Mutating an antibody Fv against (3R)-hydroxymyristoyl-ACP dehydratase

The target is (3R)-hydroxymyristoyl-ACP dehydratase from Candidatus Accumulibacter: MCLMPHVQQIRIDDTSATLQLTVVPSLDYFPGHFPNHPILPGVVQVDWVVRLARQYLGVRCTGFSALRALKFSAPILPGRRLSLQIDWSPERQCLDFAYCDGKRPMSSGQIFFAIGAAG

The starting Fv, with its heavy (HC) and light (LC) chains each numbered sequentially: VH: EVQLVESGGGLVQPGGSLRLSCAASGFTESSYDDNWVRQAPGKGLEWVSYINDSGYEKYYADSVKGRFTISRDNAKNSLYLQMNSLRAEDTAVYYCAREVYVNNRYGNIVYFEYWGQGTLVTVSS VL: DIVMTQSPLSLPVTPGEPASISCRSSQSVNFFKGNSYLDWYLQKPGQSPQLLIYLASNRASGVPDRFSGSGSGTDFTLKISRVEAEDVGVYYCMQSLDLSTFGQGTRLEIK

Here is the predicted structure of the unmutated complex.
């Protein structure tokens, strides 16, 4: 089962990370999305941001709240090398992200999480 | 003090070739992305080409694709533009421009902090 | 693909009065963290361009505070609160989101 990109390089600065990723062609998402036109699904791009932020930035969040400012400028294809920028704002419970292929913007957005409820 | 100096401009016939150079000096950082920007007489600025710090990533304006080639030699702190199949509309002052970014928390902030003085290319019979 | 359109193209101004230049992009230049990838340059007569404003509203080092930038997305404005004789030249906006594209330029002149 292949569900994650290959992380080539990582730079971490406080609550931010810049990752170099390879979108391996063997990812399980491609045969079903879409036959003859494999494209990395937008929901997967968002899911990767959350998983990588937890893994490399130690982000702890209680539950998904909203997606805002979501922009998909170009399709991400199998085998591409991407730059992913992630910034975590604990005050806003927000992950900001941007994917680029070299100089070209691919997608960006904001992922908001619930502010924790005290029991 | 940092400096970019263009050279290699001149008069050339349509269909001819010319190679522009941009020499960088005084920069203390080891890696920069660079651009060529041109300005036809009495006209506005037009972006021409980009090259990243390693030299592997290159982009061109549609008006010059297939005719111009950007390159760099980091050991010589030099940027180049090989211009082939020149046309009258390529007549312009050519500037090299060096990108600066503010720290990575702002992402890919791109602006041209450093510019050379320009070198004039005239394509005429 | 991103087209930058400036207005006015010619701007005669009396010294001491304010000036305003508009720049519009054909599509949003917002990206990471909502920043607008829009810069302003001034080219004084006989000189190379120089940076004035980056990310829509941040003044470059050494730029007087009478210059200010505003806007987001597709609509941007450069303002000069009190024009001085040294401000003469051509002002360009440039998008830096997807490669680089300049506006047509606005020639500011003293009348």
């Amino acid at each position: 089962m292949c569900l994650m990109p290959h992380v080539q390089q990582i730079r971490i600065d406080d609550t931010s990370a810049t990752l170099q990723l390879t979108v391996v062609p063997s990812l399980d998402y491609f045969p079903g999305h879409f036959p003859n036109h494999p494209i990395l699904p937008g929901v997967v791009q968002v899911d990767w941001v959350v998983r990588l932020a937890r893994q490399y930035l130690g982000v702890r969040c209680t539950g998904f709240s909203a997606l805002r400012a979501l922009k998909f400028s170009a399709p991400i294809l199998p085998g591409r090398r991407l730059s992913l920028q992630i910034d975590w704002s604990p005050e806003r419970q927000c992950l900001d992200f941007a994917y680029c292929d070299g100089k070209r913007p691919m997608s960006s957005g904001q992922i908001f999480f619930a502010i924790g409820a005290a029991g | 003090e940092v400096q970019l100096v263009e050279s290699g401009g001149g008069l050339v016939q349509p269909g001819g070739s010319l190679r522009l150079s941009c020499a960088a000096s005084g920069f203390t950082e080891s890696s920069y992305d660079d651009n060529w920007v041109r300005q036809a007489p009495g006209k506005g600025l037009e972006w021409v080409s980009y090259i990243n710090d390693s030299g592997y990533e290159k982009y061109y304006a549609d008006s010059v694709k297939g005719r111009f080639t950007i390159s760099r030699d980091n050991a010589k702190n030099s940027l180049y533009l090989q211009m082939n199949s020149l046309r009258a509309e390529d007549t312009a002052v050519y500037y090299c421009a060096r990108e600066v970014y503010v720290n990575n928390r702002y992402g890919n902030i791109v602006y041209f902090e450093y510019w050379g003085q320009g070198t004039l290319v005239t394509v005429s019979s | 693909d991103i087209v930058m359109t400036q207005s006015p193209l010619s701007l005669p101004v009396t010294p001491g009065e304010p000036a305003s230049i508009s720049c519009r992009s054909s599509q949003s230049v917002n990206f990471f963290k909502g920043n607008s990838y829009l810069d302003w340059y001034l080219q004084k007569p006989g000189q190379s361009p120089q940076l004035l404003i980056y990310l829509a509203s941040n003044r470059a080092s050494g730029v007087p505070d009478r210059f200010s930038g505003s806007g987001s997305g597709t609509d941007f404005t450069l303002k000069i609160s009190r024009v001085e004789a040294e401000d003469v030249g051509v002002y360009y906006c440039m998008q830096s989101l997807d490669l680089s594209t300049f506006g047509q330029g606005t020639r500011l002149e003293i009348k």

All structures and outcomes here are computed predictions, and none has been checked by measurement.

Round 1. In the variant with HC Y59L and LC L97M/L99V, the predicted hold on the target is weaker, so the starting design stays. HC Y59 lies against target K103 and R104, while leucine reaches only K103. LC M97 loosens the contact with target P105, and LC V99 trades packing against target R104 for a backbone hydrogen bond to K103. HC N108 gains contact with target Q85, but that apparently cannot repay the packing lost around R104 and P105.

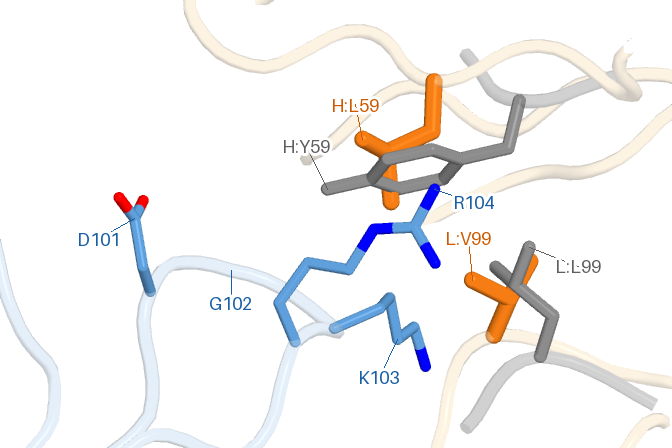
HC Y59L and LC L99V beside target G102, K103 and R104, with old side chains in gray, new ones in orange and target residues in blue. In every panel, a dashed line is a polar contact in that particular model; a bond that most other predictions lack is treated as absent in the text.

Round 2. The form with HC G107L and LC F32L/L97T is predicted to perform far worse than the starting design, and no reliable bound arrangement emerges. Originally, LC F32 covers target Q85, D96, F97 and A98, LC L97 rests on target P105, and HC G107 only brushes target Q85. A flat ring may suit that strand surface better than a branched leucine does, although the other two mutations could share the blame.

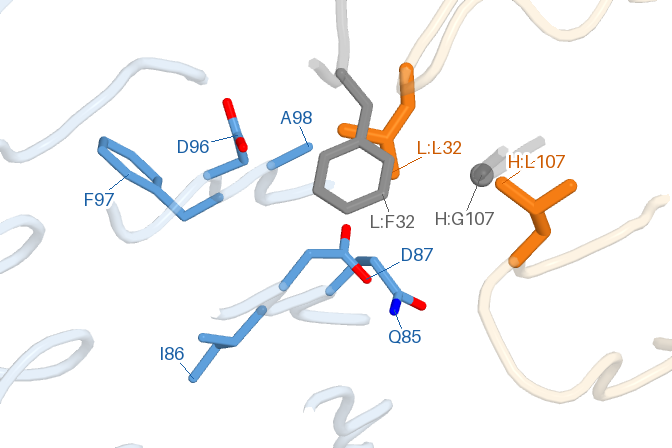
LC F32L and HC G107L with target Q85, D87, D96, F97 and A98.

Round 3. Once HC N104W/G107Y and LC F32T are made, the binder is expected to grip far more loosely than the starting design. It cannot be placed on the target with any certainty. The two HC positions originally make only glancing contacts, both near target Q85. Putting large rings there does not rescue a variant that lacks the LC F32 ring, and may add crowding.

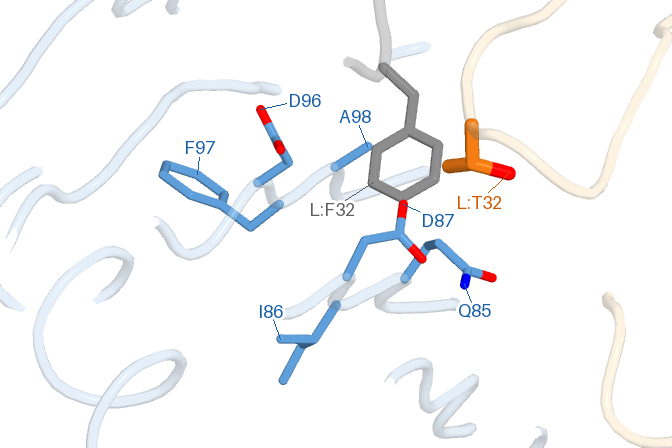
LC F32T with target Q85 to D87 and D96 to A98.

Round 4. With HC D33S and LC S28A/F32S present, modelled binding appears greatly diminished, and the binding geometry is uncertain. In the starting design, HC D33 only grazes target K103, and LC S28 bonds to target K71 through its backbone, which alanine could also do. That leaves the loss of the broad LC F32 contact as the likeliest cause.

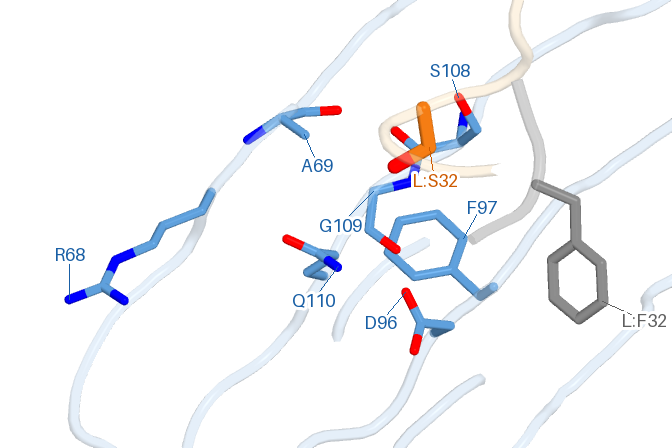
LC F32S, overlaid on the earlier design's pose, with target A69, D96, F97 and S108.

Round 5. The interaction made by the variant with HC E57D/N104F and LC F32D/D98S loses much of its predicted strength, leaving no convincing complex to inspect. The mutations shorten HC E57, which hydrogen-bonds to the target K103 backbone, and remove the charge that pairs LC D98 with target R104. They also put an acid where LC F32 sits beside target D96, which plausibly causes repulsion.

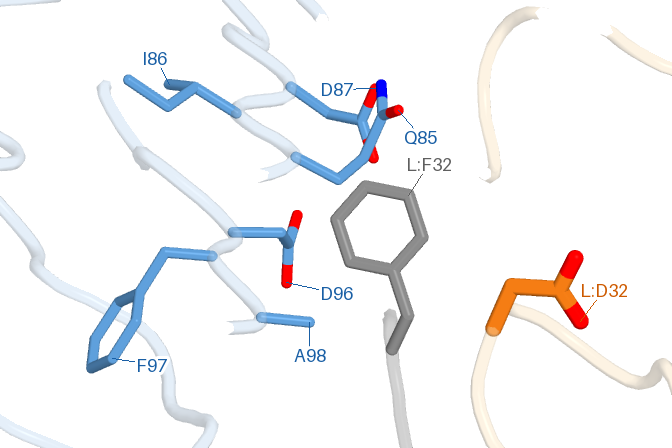
LC F32D with target Q85, D87, D96 and A98.

Round 6. HC Y59L with LC F31D/K33L/L97A is predicted to weaken binding severely, and the Fv finds no dependable position. In the starting design, LC F31 lies across target A98, C100, P105, S107 and S108, while LC K33 forms a salt bridge with target D87. Burying aspartate on that uncharged patch is probably costly, and leucine cannot replace the lysine's charge.

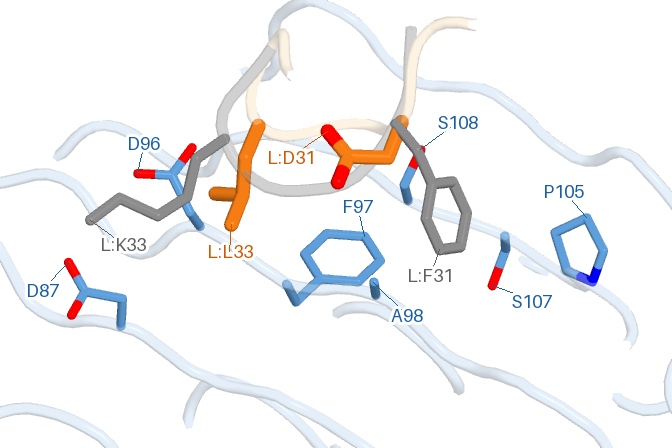
LC F31D/K33L, overlaid on the earlier design's pose, with target D87, D96, A98 and P105.

Round 7. In the LC F32N/L97I/D98E variant, the computed hold is far weaker, so the starting design remains the best design so far. The new contacts cannot be assigned reliably. Isoleucine and glutamate preserve the kind of chemistry facing target P105 and R104, whereas asparagine replaces the ring over target F97 and A98 with a small polar group. Suspicion again falls on losing LC F32.

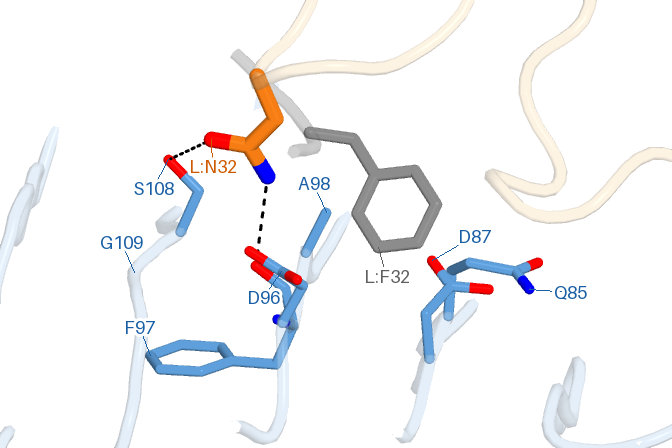
LC F32N with target Q85, D96, F97 and A98.

Round 8. The form with HC N104V and LC G34N/D98Y is predicted to perform better than the starting design, and all three mutations carry forward. LC Y98 gives up the aspartate's salt bridge to target R104 but spreads across K103 as well as R104 and P105. Lysine and arginine have long hydrocarbon stems, which may explain why a ring fits here. HC Y59 loses target R104 and gains a hydrogen bond to the K103 backbone. LC N34 lightly touches target A69 and Q110, while HC V104 has no persistent contact at this stage. The gain cannot be assigned to one mutation.

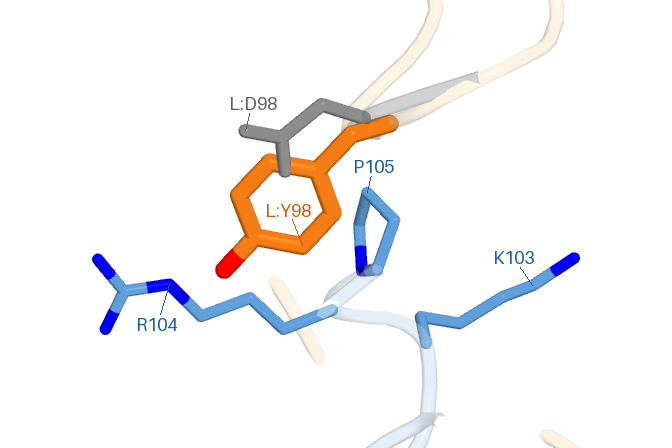
LC D98Y with target K103, R104 and P105.

Round 9. Once HC G107S/N108F/V110N and LC V29L are made, the binder is expected to grip more tightly than the best design so far, and all four are kept. HC S107 adds a hydrogen bond to target Q85, and HC N110 turns a faint contact with target K103 into another. HC F108 covers target Q85, A98 and C100, where asparagine only skims Q85, so it joins LC F31 on the same nonpolar patch. LC L29 just reaches target K71. The closer fit of HC CDR3 probably accounts for the improvement.

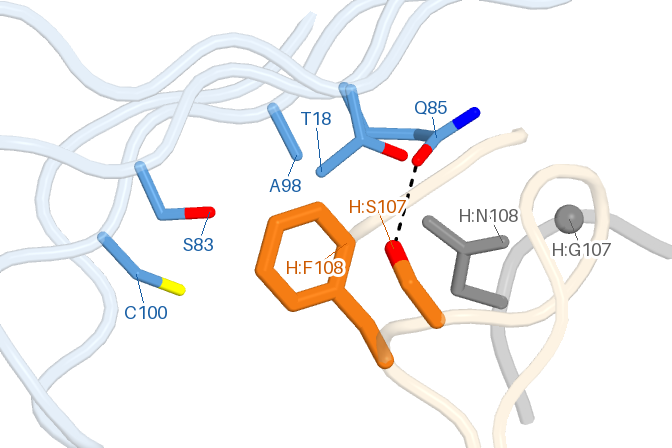
HC G107S/N108F with target Q85, A98 and C100, the earlier binder overlaid on the variant's pose.

Round 10. In the presence of HC D33E/Y50N and LC Y98R, predicted binding is sharply diminished, and the round 9 design stays. HC E33 gains a salt bridge to target K103, but HC N50 loses most of the tyrosine's contact with that lysine. LC R98 still meets target P105 but brings a positive charge close to target R104. The binder shifts, pulling HC E57 off target G102 and K103, and HC V104 off target R11, which it reaches in the round 9 design. Although HC F108 picks up target R11, repulsion and lost aromatic packing seem to dominate.

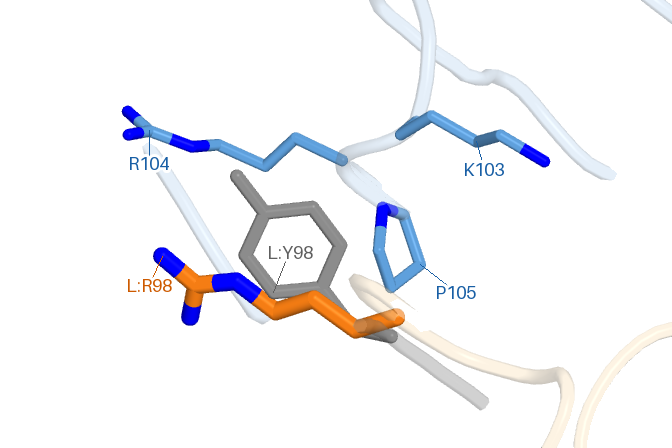
LC Y98R with target K103, R104 and P105.

Round 11. The interaction made by the variant with HC F108N/N110V and LC Y98D loses predicted strength against the best design so far, so these returns to starting residues are dropped. The LC D98 salt bridge to target R104 comes back, along with packing on that arginine by HC Y59 and LC L99. However, HC N108 leaves target A98 and C100, and target K103 loses both the HC N110 hydrogen bond and the LC Y98 ring. As a group, those contacts seem worth more than the restored ones.

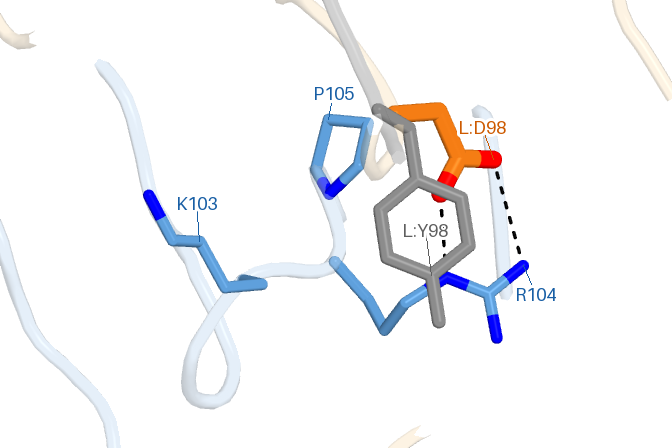
LC Y98D with target K103, R104 and P105.

Round 12. HC V104T with LC L29Q/F31Q is predicted to weaken binding greatly, with no trustworthy bound structure, and is discarded. In the best design so far, HC V104 rests against target R11 and D13, and LC F31 covers target A98, C100, P105 and S108. All three mutations add polarity. As in round 6, taking the ring off that largely nonpolar patch is a likely cause.

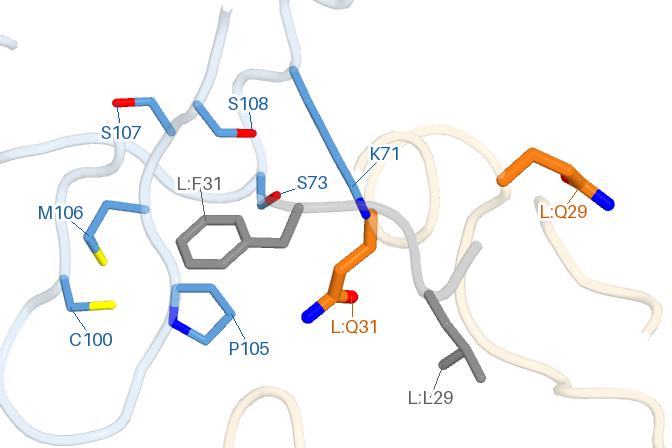
LC L29Q/F31Q, overlaid on the earlier design's pose, with target K71, C100, P105 and S108.

Round 13. In the HC N103T/I109L variant, the predicted hold is stronger, making it the best design so far. Neither position contacts the target consistently, before or after. Nearby, HC V104 gains packing against target I12, and HC R105 against target D13. The mutations may adjust the loop's shape, but their own contacts do not explain the result.

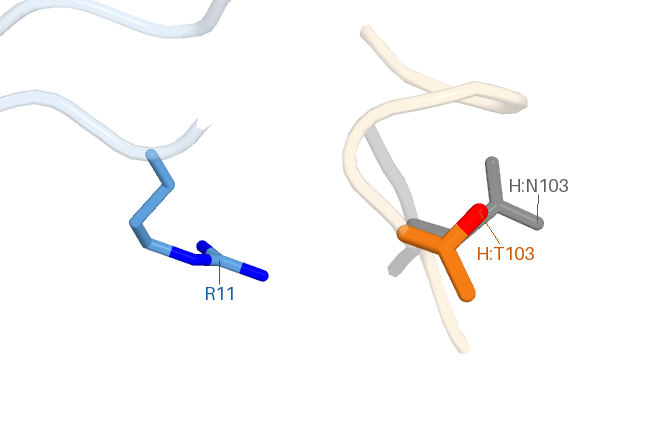
HC N103T with target R11.

Round 14. The LC F31W/L97M/Y98R form is predicted to perform far worse than the best design so far and is set aside. LC W31 touches the same target residues as phenylalanine. LC M97 only brushes target P105, and LC R98 keeps P105 but loses K103 and R104, although LC L99 now meets K103. Both of these mutations also appear in earlier losing variants, which points to poorer packing here without clearing the tryptophan.

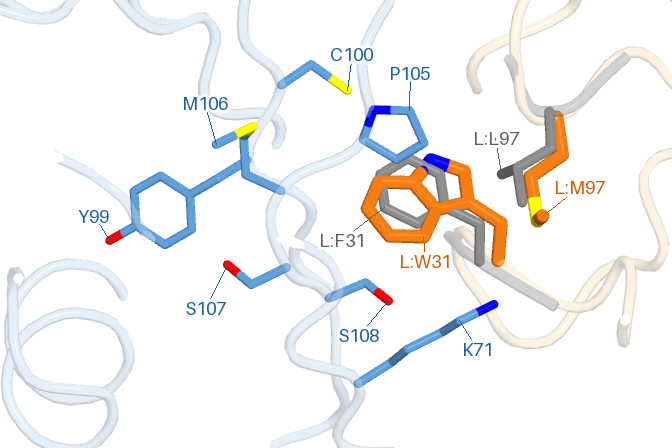
LC F31W/L97M with target K71, C100, P105 and S108.

The best design overall comes from round 13 and is predicted to bind far better than the start, with a confidently modelled interface. It carries HC N103T/N104V/G107S/N108F/I109L/V110N and LC V29L/G34N/D98Y: VH: EVQLVESGGGLVQPGGSLRLSCAASGFTESSYDDNWVRQAPGKGLEWVSYINDSGYEKYYADSVKGRFTISRDNAKNSLYLQMNSLRAEDTAVYYCAREVYVTVRYSFLNYFEYWGQGTLVTVSS VL: DIVMTQSPLSLPVTPGEPASISCRSSQSLNFFKNNSYLDWYLQKPGQSPQLLIYLASNRASGVPDRFSGSGSGTDFTLKISRVEAEDVGVYYCMQSLYLSTFGQGTRLEIK

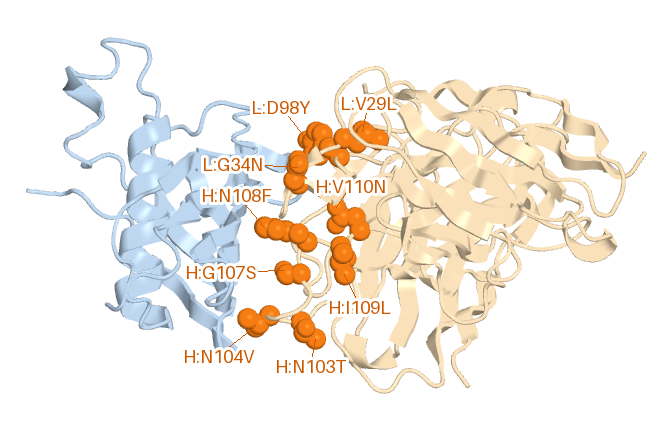
The whole final complex, with the target in pale blue, the binder in pale orange and side chains that differ from the start as orange spheres.

The predictions favor aromatic cover for this target's strand surface: LC F31 and HC F108 over target A98 and C100, and LC F32 over target Q85 and D96 to A98, with LC K33 alongside to pair with target D87. Every variant that replaces LC F31 or F32 fares far worse, though each carries other mutations too.

Around target K103 to P105, they favor rings and nonpolar packing from HC Y50, HC Y59, LC L97 and LC Y98. Target K103 also takes polar partners, with a salt bridge from HC E99 and hydrogen bonds from HC E57, Y59 and N110. Elsewhere in HC CDR3, the favored design uses the small polar S107 at target Q85, the compact nonpolar V104 against target R11 to D13, and the positive R105 opposite target D14.

The predictions argue against small, aliphatic or polar replacements for LC F32, polar ones for LC F31, and arginine at LC 98 beside target R104. They also discourage giving up aromatic packing around target K103 to gain a salt bridge.